Nanobody design against a DUF3124 domain

An exposed tyrosine on a strand marks this site on the target, a DUF3124 domain-containing protein from Flavobacteriaceae. A phenylalanine and a proline lie nearby, with charged residues around them. Every structure and binding effect described here is computed, and none has been measured.

Target sequence: MAKGQSYLSVYSEIYSITEHRTINLTVTVSLRNVSTLHNIYLFKANYYNTKGDLIRTYFDEPISLKPLETIEIVIDEKDDHGGSGANFVFDWALSNNDHEPFFEAVMISTSGQQGISFTTQGIKL

Starting nanobody: DVQLVESGGGLVQAGGSLGLSCAASGTISFVLRAGWYRQAPGKQREMVATSMLGGSTKYADSAKGRFTISRDNAKNTVYLQMNSLKPEDTAVYYCNYKAISSDDILRNYWGQGTQVTVSS

Predicted complex (target, then binder):
């Protein structure tokens, strides 16, 4: 049995045009079991703002993800509490030596005529 | 087949202390969360303290500052040290593991409970 922790950078807003202007973003965070064979176990997801303060715990109950299962966390466009340097930290465990979980965020804005979209990928700590 | 067995319950006077322990029989591969719950007569079962893998702990408001949960992961054993006991703490105390046995399935396991009685 192995345990691990992963970090994921997130933008609830991003600077646009000047250092004095930001655009709010909808954030979709995906927590993925990339194994085709074995479960993984997630037991904490903490969201920190740009200053590193914990602002929300999305779950602190152990859950299992079956092979190729994804769970998602959505941060609404109006929720800019994370700022432009927001952070997720995930705690997870494996019962075997298969693939570690993959964490990804997609940030979007549909303000104006042309939208903005980009992704970030998690790293193991 | 996993069974949890609590020990350490009993009768104690208000202001006293008790230590509870919970041991697992059978094969547990991994305990993700261990906890203590209690149920007083006529009330619903409530969380007292939990300990997550990785060390974070959680306490009910009624227990904070008086009770301490700890784990011995090598023995798959969880403990609850209860200090400054009050008559309101009288209940059957149950241990709970959210854990994986040999079949790789995450399950809740419950003990049969141990009675704690605090006299005034």
């Amino acid at each position: 049995m192995a345990k691990g922790q992963s970090y994921l950078s997130v933008y609830s807003e991003i600077y646009s045009i000047t250092e004095h202007r930001t655009i709010n973003l909808t954030v979709t965070v995906s927590l993925r079991n990339v194994s085709t064979l074995h479960n993984i176990y997630l037991f904490k997801a903490n969201y920190y703002n740009t200053k590193g303060d914990l602002i929300r715990t999305y779950f602190d109950e152990p859950i299992s993800l079956k092979p190729l299962e994804t769970i998602e966390i959505v941060i609404d466009e109006k929720d800019d509490h994370g700022g432009s340097g927001a952070n997720f930290v995930f705690d997870w465990a494996l019962s075997n030596n298969d693939h570690e979980p993959f964490f990804e965020a997609v940030m979007i804005s549909t303000s104006g005529q042309q939208g903005i979209s980009f992704t970030t990928q998690g790293i193991k700590l | 087949d996993v069974q949890l067995v609590e020990s350490g319950g009993g009768l104690v006077q208000a202001g006293g202390s008790l230590g509870l322990s919970c041991a697992a029989s059978g094969t547990i591969s991994f305990v993700l969360r261990a906890g203590w719950y209690r149920q007083a007569p006529g009330k619903q079962r409530e969380m007292v303290a939990t300990s997550m893998l990785g060390g974070s702990t959680k306490y009910a408001d009624s227990a904070k500052g008086r009770f301490t949960i700890s784990r011995d992961n090598a023995k798959n054993t969880v403990y609850l040290q209860m200090n400054s006991l009050k008559p309101e703490d009288t209940a059957v105390y149950y241990c709970n593991y959210k854990a994986i046995s040999s079949d790789d399935i995450l399950r809740n396991y419950w003990g049969q409970g141990t009675q704690v009685t605090v006299s005034s």

Both chains are numbered sequentially, with no antibody scheme. The nanobody's CDR1 and CDR3 loops meet the target's Tyr41 and Pro62, while CDR2 covers its Phe43. Each round makes replacements in the binder and is compared with the current lead, the best design so far.

In which direction does Leu53Asp push binding?

Prediction: Sharply downward. The binder's Leu53, in CDR2, rests against the target's Lys3 and Phe43, and with aspartate the complex cannot be modelled reliably. A short, charged side chain probably makes a poor cover for the phenyl ring, even with a lysine nearby. The starting design remains the current lead.

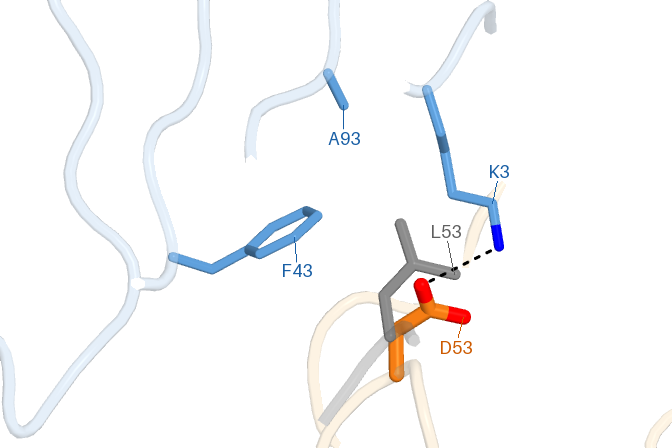
Leu53Asp near the target's Lys3 and Phe43, with the old side chain gray, the new one orange and target residues blue. Dashes in these pictures mark polar contacts in a single prediction; the description keeps to bonds found in a majority of the models.

Is the variant with Met52Leu and Gly54Glu a stronger binder?

Prediction: Yes, stronger. In CDR2, the binder's Met52 touches the target's Phe43, Asp60 and Pro62, whereas leucine touches Phe43 and Lys44. Gly54 only grazes the target's Lys3, but glutamate reaches Phe43 and forms a salt bridge with Lys44, at the price of sitting near the like-charged Asp91. Fuller coverage of this strand may help, though the credit cannot be divided. Both replacements enter the current lead.

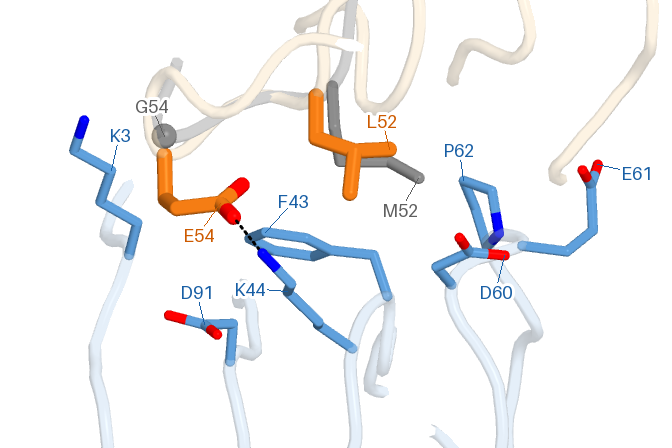
Met52Leu and Gly54Glu with the target's Phe43, Lys44, Asp60 and Asp91.

Is binding preserved, improved or reduced following Leu32Ala?

Prediction: Reduced. The binder's Leu32, in CDR1, spans the target's Tyr41, Phe43 and Pro62. Alanine keeps the latter two but loses Tyr41, and the binder's Asp104 loses its hydrogen bond to the target's Ser95. A methyl group seems too small to fill the space between these rings, and leucine stays.

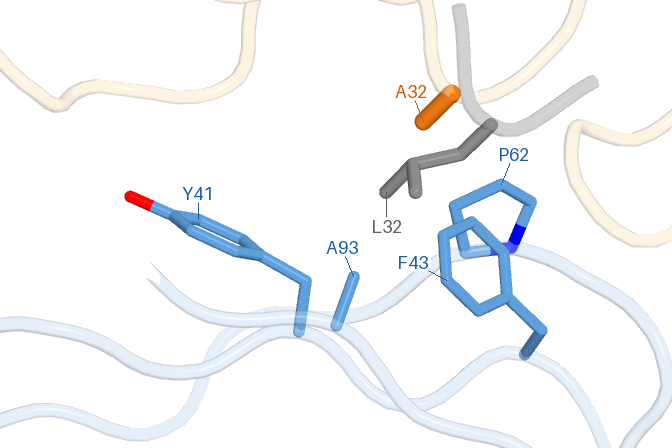
Leu32Ala facing the target's Tyr41, Phe43 and Pro62.

Which way does Leu53Tyr move binding?

Prediction: Nowhere; it stays about level. Tyrosine keeps leucine's packing against the target's Lys3 and Phe43 and adds Met1, trading a backbone hydrogen bond with Lys3 for a bond to the Met1 backbone. Elsewhere, the binder's Ser56 loses its bond to the target's Lys44. Given the aspartate result, this position appears to want a sizeable nonpolar surface, aliphatic or aromatic. Leucine is retained.

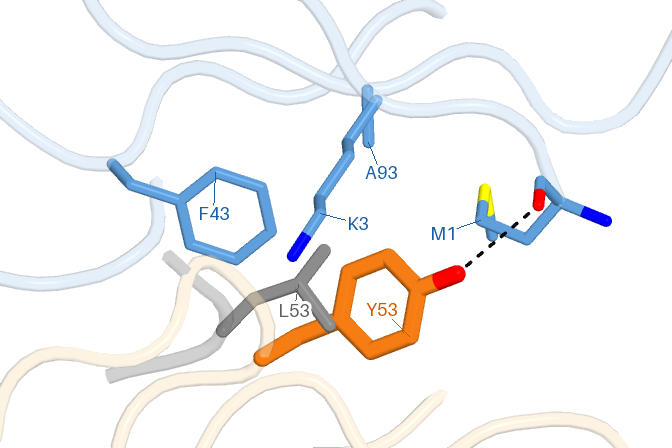
Leu53Tyr beside the target's Met1, Lys3 and Phe43.

Do Lys98Glu and Asp104Arg make a stronger binder?

Prediction: No, a far weaker one, with no dependable placement on the target. In CDR3, the binder's Lys98 forms a salt bridge with the target's Glu61 and bonds to the Pro62 backbone. Asp104 hydrogen-bonds to the target's Asn39, Tyr41 and Ser95. Glutamate could repel Glu61 and arginine could disrupt that network, so either charge reversal might be responsible. Neither is kept.

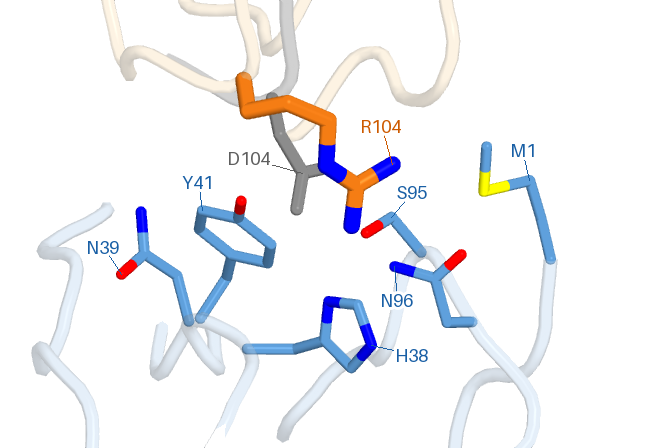
Asp104Arg, laid onto the earlier design's pose, near the target's Asn39, Tyr41 and Ser95.

Does binding hold, rise or fall after Ile100Trp and Asp104Ser?

Prediction: It falls steeply. The binder's Ile100, in CDR3, lies against the target's Tyr41, which Asp104 also engages. The variant yields no trustworthy complex. Tryptophan may crowd the tyrosine, while serine may be too short to keep aspartate's side-chain bonds. The current lead is unchanged.

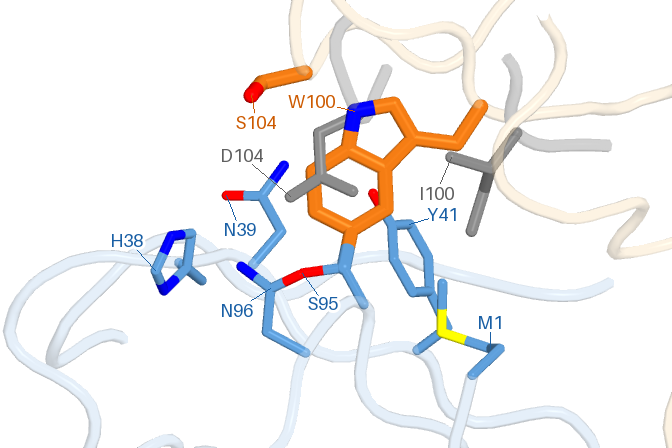
Ile100Trp and Asp104Ser around the target's Asn39, Tyr41 and Ser95.

In which direction do Ile100Gln and Leu106Gly push binding?

Prediction: Far downward. The binder's Leu106, in CDR3, nestles against the target's Tyr41, Pro62, Ile63 and Ser64. Glycine removes that side chain, and glutamine puts a polar group where Ile100 meets Tyr41. Losing so much nonpolar cover plausibly explains why no reliable binding arrangement emerges. Both replacements are dropped.

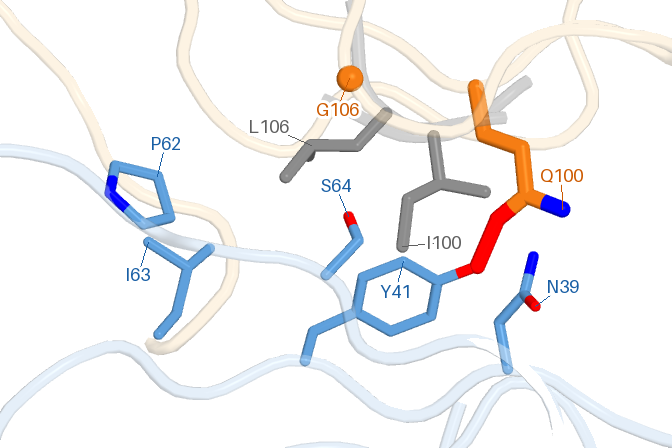
Ile100Gln and Leu106Gly with the target's Tyr41, Pro62, Ile63 and Ser64.

Is the variant with Phe30Asp and Ile100Asn a stronger binder?

Prediction: No, it is much weaker, and its position on the target is uncertain. The binder's Phe30, in CDR1, touches the target's Met1, Tyr41 and the stretch from Ala93 to Ser95. Both replacements put polar groups in place of hydrophobic neighbors of Tyr41, which may be costly, but their effects cannot be separated. Neither carries forward.

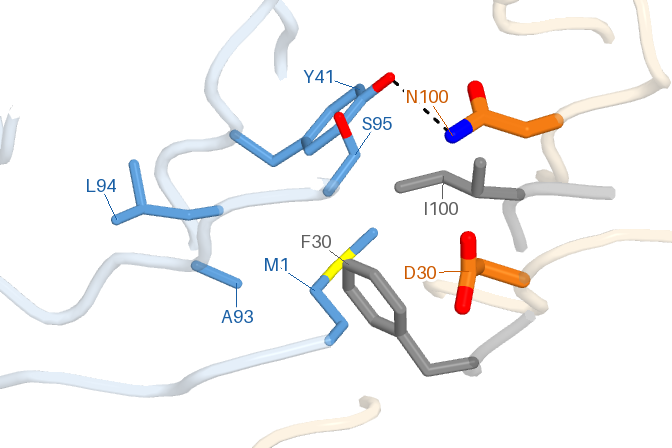
Phe30Asp and Ile100Asn near the target's Met1, Tyr41 and Ala93.

Is binding preserved, improved or reduced following Glu54Asn?

Prediction: Preserved. Asparagine still touches the target's Phe43 and Asp91. It gives up the salt bridge with Lys44, but replaces the like-charge encounter with Asp91 by a hydrogen bond. These effects may roughly cancel, suggesting that the salt bridge is dispensable. The current lead keeps glutamate.

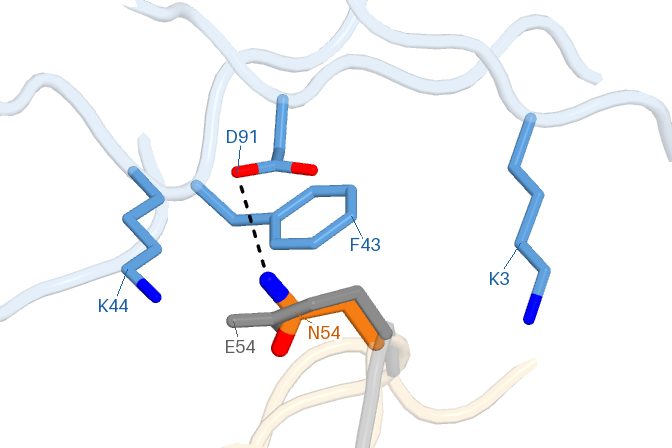
Glu54Asn with the target's Phe43, Lys44 and Asp91.

Which way does Ile105Glu move binding?

Prediction: Upward. The binder's Ile105, in CDR3, has no lasting contact with the target, whereas glutamate makes a backbone hydrogen bond to the target's Tyr41. Because the bond uses the main chain, the side chain may act indirectly, perhaps by suiting an exposed position and letting the loop settle. Glu105 joins the current lead.

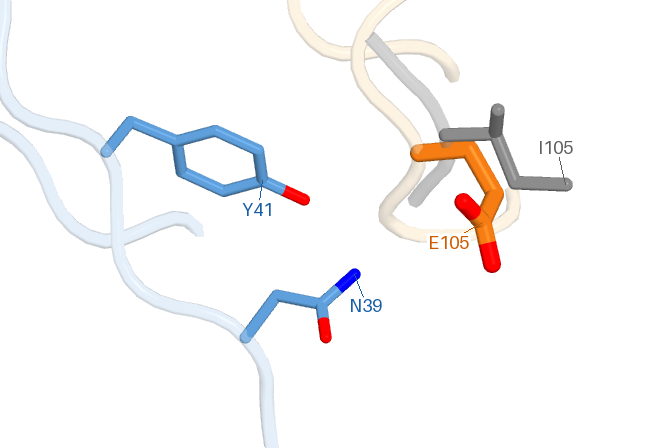
Ile105Glu beside the target's Asn39 and Tyr41.

Do Phe30Gly and Lys98Thr make a stronger binder?

Prediction: Yes, stronger. The binder's Phe30 at this point touches the target's Met1, Ala2 and Ala93, and glycine merely brushes Met1. Threonine stays against the target's Pro62 but loses lysine's backbone bond there and its salt bridge with Glu61. The binder's Lys58 also loses its bridge to the target's Asp60. New packing appears, including the binder's Leu32 against the target's Phe43, yet the contacts do not readily explain the gain. Both replacements are carried forward.

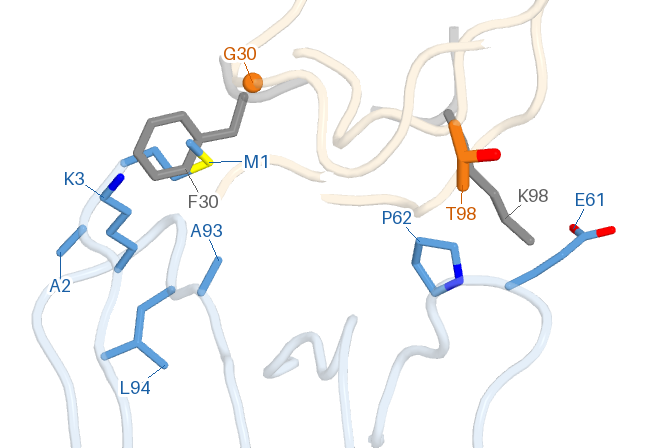
Phe30Gly and Lys98Thr with the target's Met1, Ala93, Glu61 and Pro62.

Does binding hold, rise or fall after Leu106Phe and Asn108His?

Prediction: It falls a long way. Phenylalanine touches the same target residues as leucine: Tyr41, Pro62, Ile63 and Ser64. Further along CDR3, histidine loses asparagine's faint contact with the target's Glu61, and the binder's Asp104 loses a hydrogen bond to the target's Asn96. These modest shifts hardly account for the drop. A rigid ring may fit poorly, although histidine could contribute. The pair is discarded.

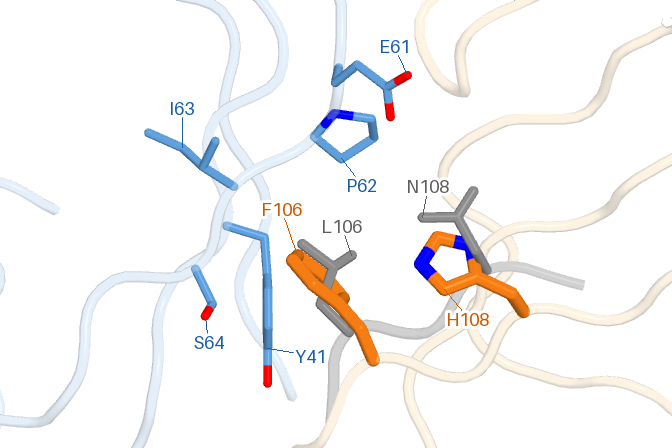
Leu106Phe and Asn108His near the target's Tyr41, Glu61, Pro62 and Ile63.

In which direction do Leu32Ala and Arg33Leu push binding?

Prediction: Downward. Alanine again loses the target's Tyr41, while leucine keeps the contact that its CDR1 predecessor, Arg33, makes with the target's Pro62. The binder's Leu52 also slips off the target's Phe43 and Lys44. Since Leu32Ala is unfavorable alone, it is the likelier cause. The current lead stands.

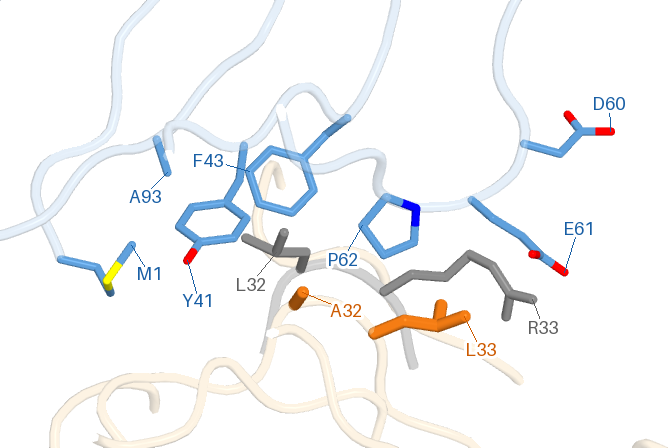
Leu32Ala and Arg33Leu facing the target's Tyr41, Phe43 and Pro62.

Is the Leu106Tyr variant a stronger binder?

Prediction: No, it is far weaker, and no credible complex is found. This replacement isolates the binder position lodged among the target's Tyr41, Pro62, Ile63 and Ser64. Together with the glycine and phenylalanine variants, it suggests a space that needs filling but is ill suited to an aromatic ring. Leucine stays.

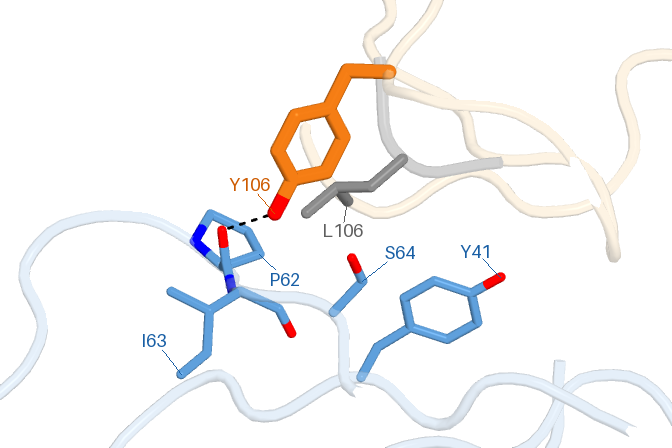
Leu106Tyr among the target's Tyr41, Pro62, Ile63 and Ser64.

Is binding preserved, improved or reduced following Glu54Tyr and Leu106Tyr?

Prediction: Greatly reduced, again without a reliable placement. Tyrosine at binder position 54 removes the charge that pairs with the target's Lys44 and adds bulk near Phe43 and Asp91. Leu106Tyr alone produces such a drop, however, so little can be learned about position 54. Neither is adopted.

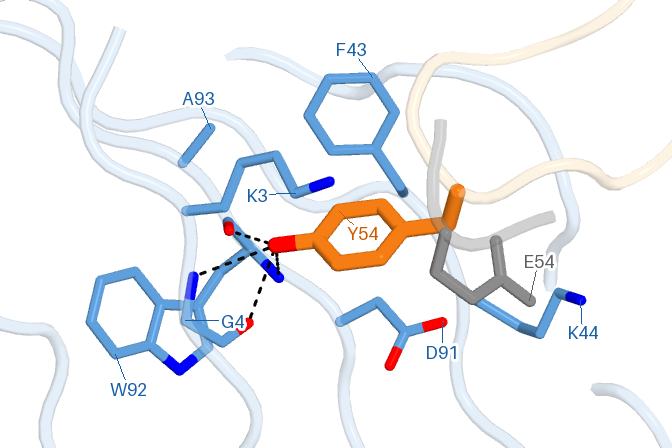
Glu54Tyr near the target's Phe43, Lys44 and Asp91.

Which way do Ser29Ile and Arg33Lys move binding?

Prediction: Upward. In CDR1, the binder's Ser29 only skims the target's Met1, while isoleucine settles against Met1 and Ser95. Lysine keeps arginine's contact with the target's Pro62 and adds a salt bridge to Glu61, and the binder's Lys58 regains its bridge to the target's Asp60. Added packing, better charge pairing or both may be responsible. The pair enters the current lead.

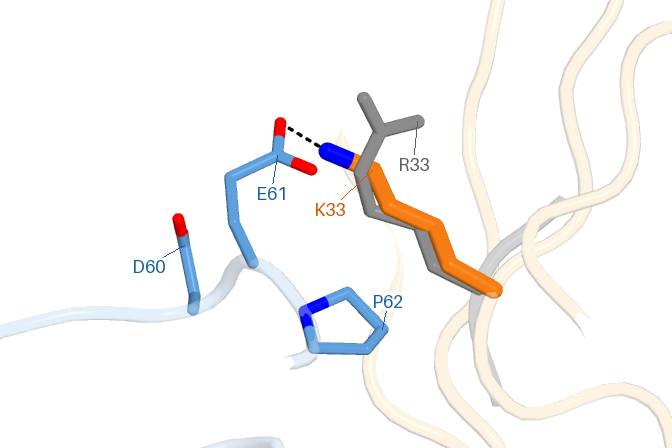
Arg33Lys beside the target's Asp60, Glu61 and Pro62.

Do Leu52Ile and Leu106Tyr make a stronger binder?

Prediction: No, a much weaker one. Tyrosine keeps the target's Tyr41 and Ser64 but loses Pro62 and Ile63, consistent with a ring that cannot sit where leucine does. Isoleucine keeps the target's Phe43 while shifting from Lys44 and Asp60 toward Glu61 and Pro62, and the binder's Glu54 loses its salt bridge. Tyrosine is the main suspect, given its effect alone. Both leucines remain.

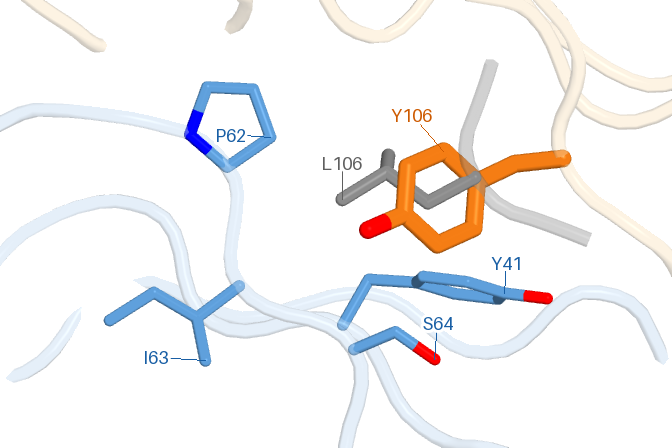
Leu106Tyr with the target's Tyr41, Pro62, Ile63 and Ser64.

Does binding hold, rise or fall after Lys33Leu and Glu105Asp?

Prediction: It holds about steady. Leucine keeps lysine's packing against the target's Glu61 and Pro62, without the salt bridge. The binder's Glu105 by now only brushes the target's Asn39 and Tyr41, and aspartate restores the backbone bond to Tyr41. Either both changes matter little or they offset each other. The current lead is retained.

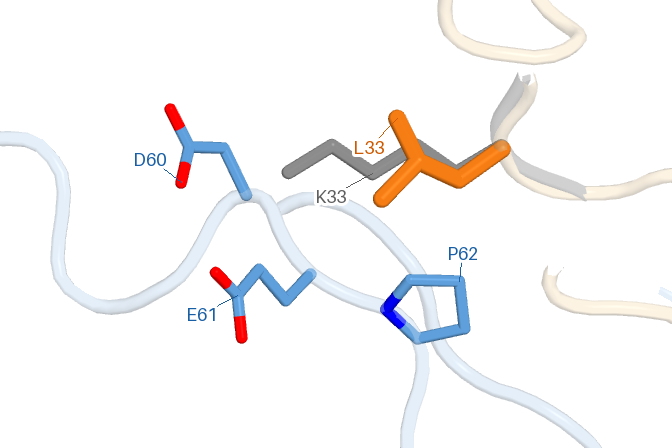
Lys33Leu next to the target's Glu61 and Pro62.

The best design overall combines Ser29Ile, Phe30Gly, Arg33Lys, Met52Leu, Gly54Glu, Lys98Thr and Ile105Glu. It has a confidently modelled interface and is predicted to bind far better than the start.

Final nanobody: DVQLVESGGGLVQAGGSLGLSCAASGTIIGVLKAGWYRQAPGKQREMVATSLLEGSTKYADSAKGRFTISRDNAKNTVYLQMNSLKPEDTAVYYCNYTAISSDDELRNYWGQGTQVTVSS

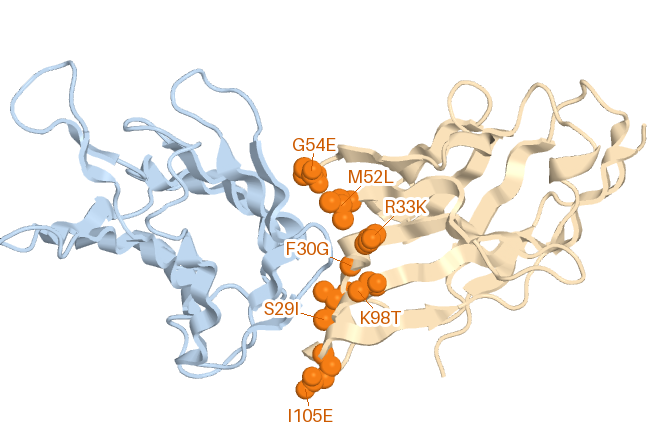
The whole final complex, with the target pale blue, the binder pale orange and side chains that differ from the start as orange spheres.

What does this target want from a binder?

The predictions favor aliphatic side chains over the target's Tyr41, Phe43 and Pro62. Leucine at binder positions 32 and 106 has the clearest support, and position 53 accepts leucine or tyrosine. They also favor keeping the binder's Ile100 and hydrogen-bonding Asp104 beside the target's Tyr41, although these are only ever replaced in pairs.

Around that core, the predictions favor an acidic residue at binder position 105 and, as pairs, Leu52 with Glu54, Gly30 with Thr98, and Ile29 with Lys33. Salt bridges to the target's Lys44 and Glu61 appear optional, since variants lacking either can fare as well. The changes to avoid are shrinking the binder's Leu32, putting aspartate at position 53, and placing tyrosine, or probably any aromatic ring, at position 106.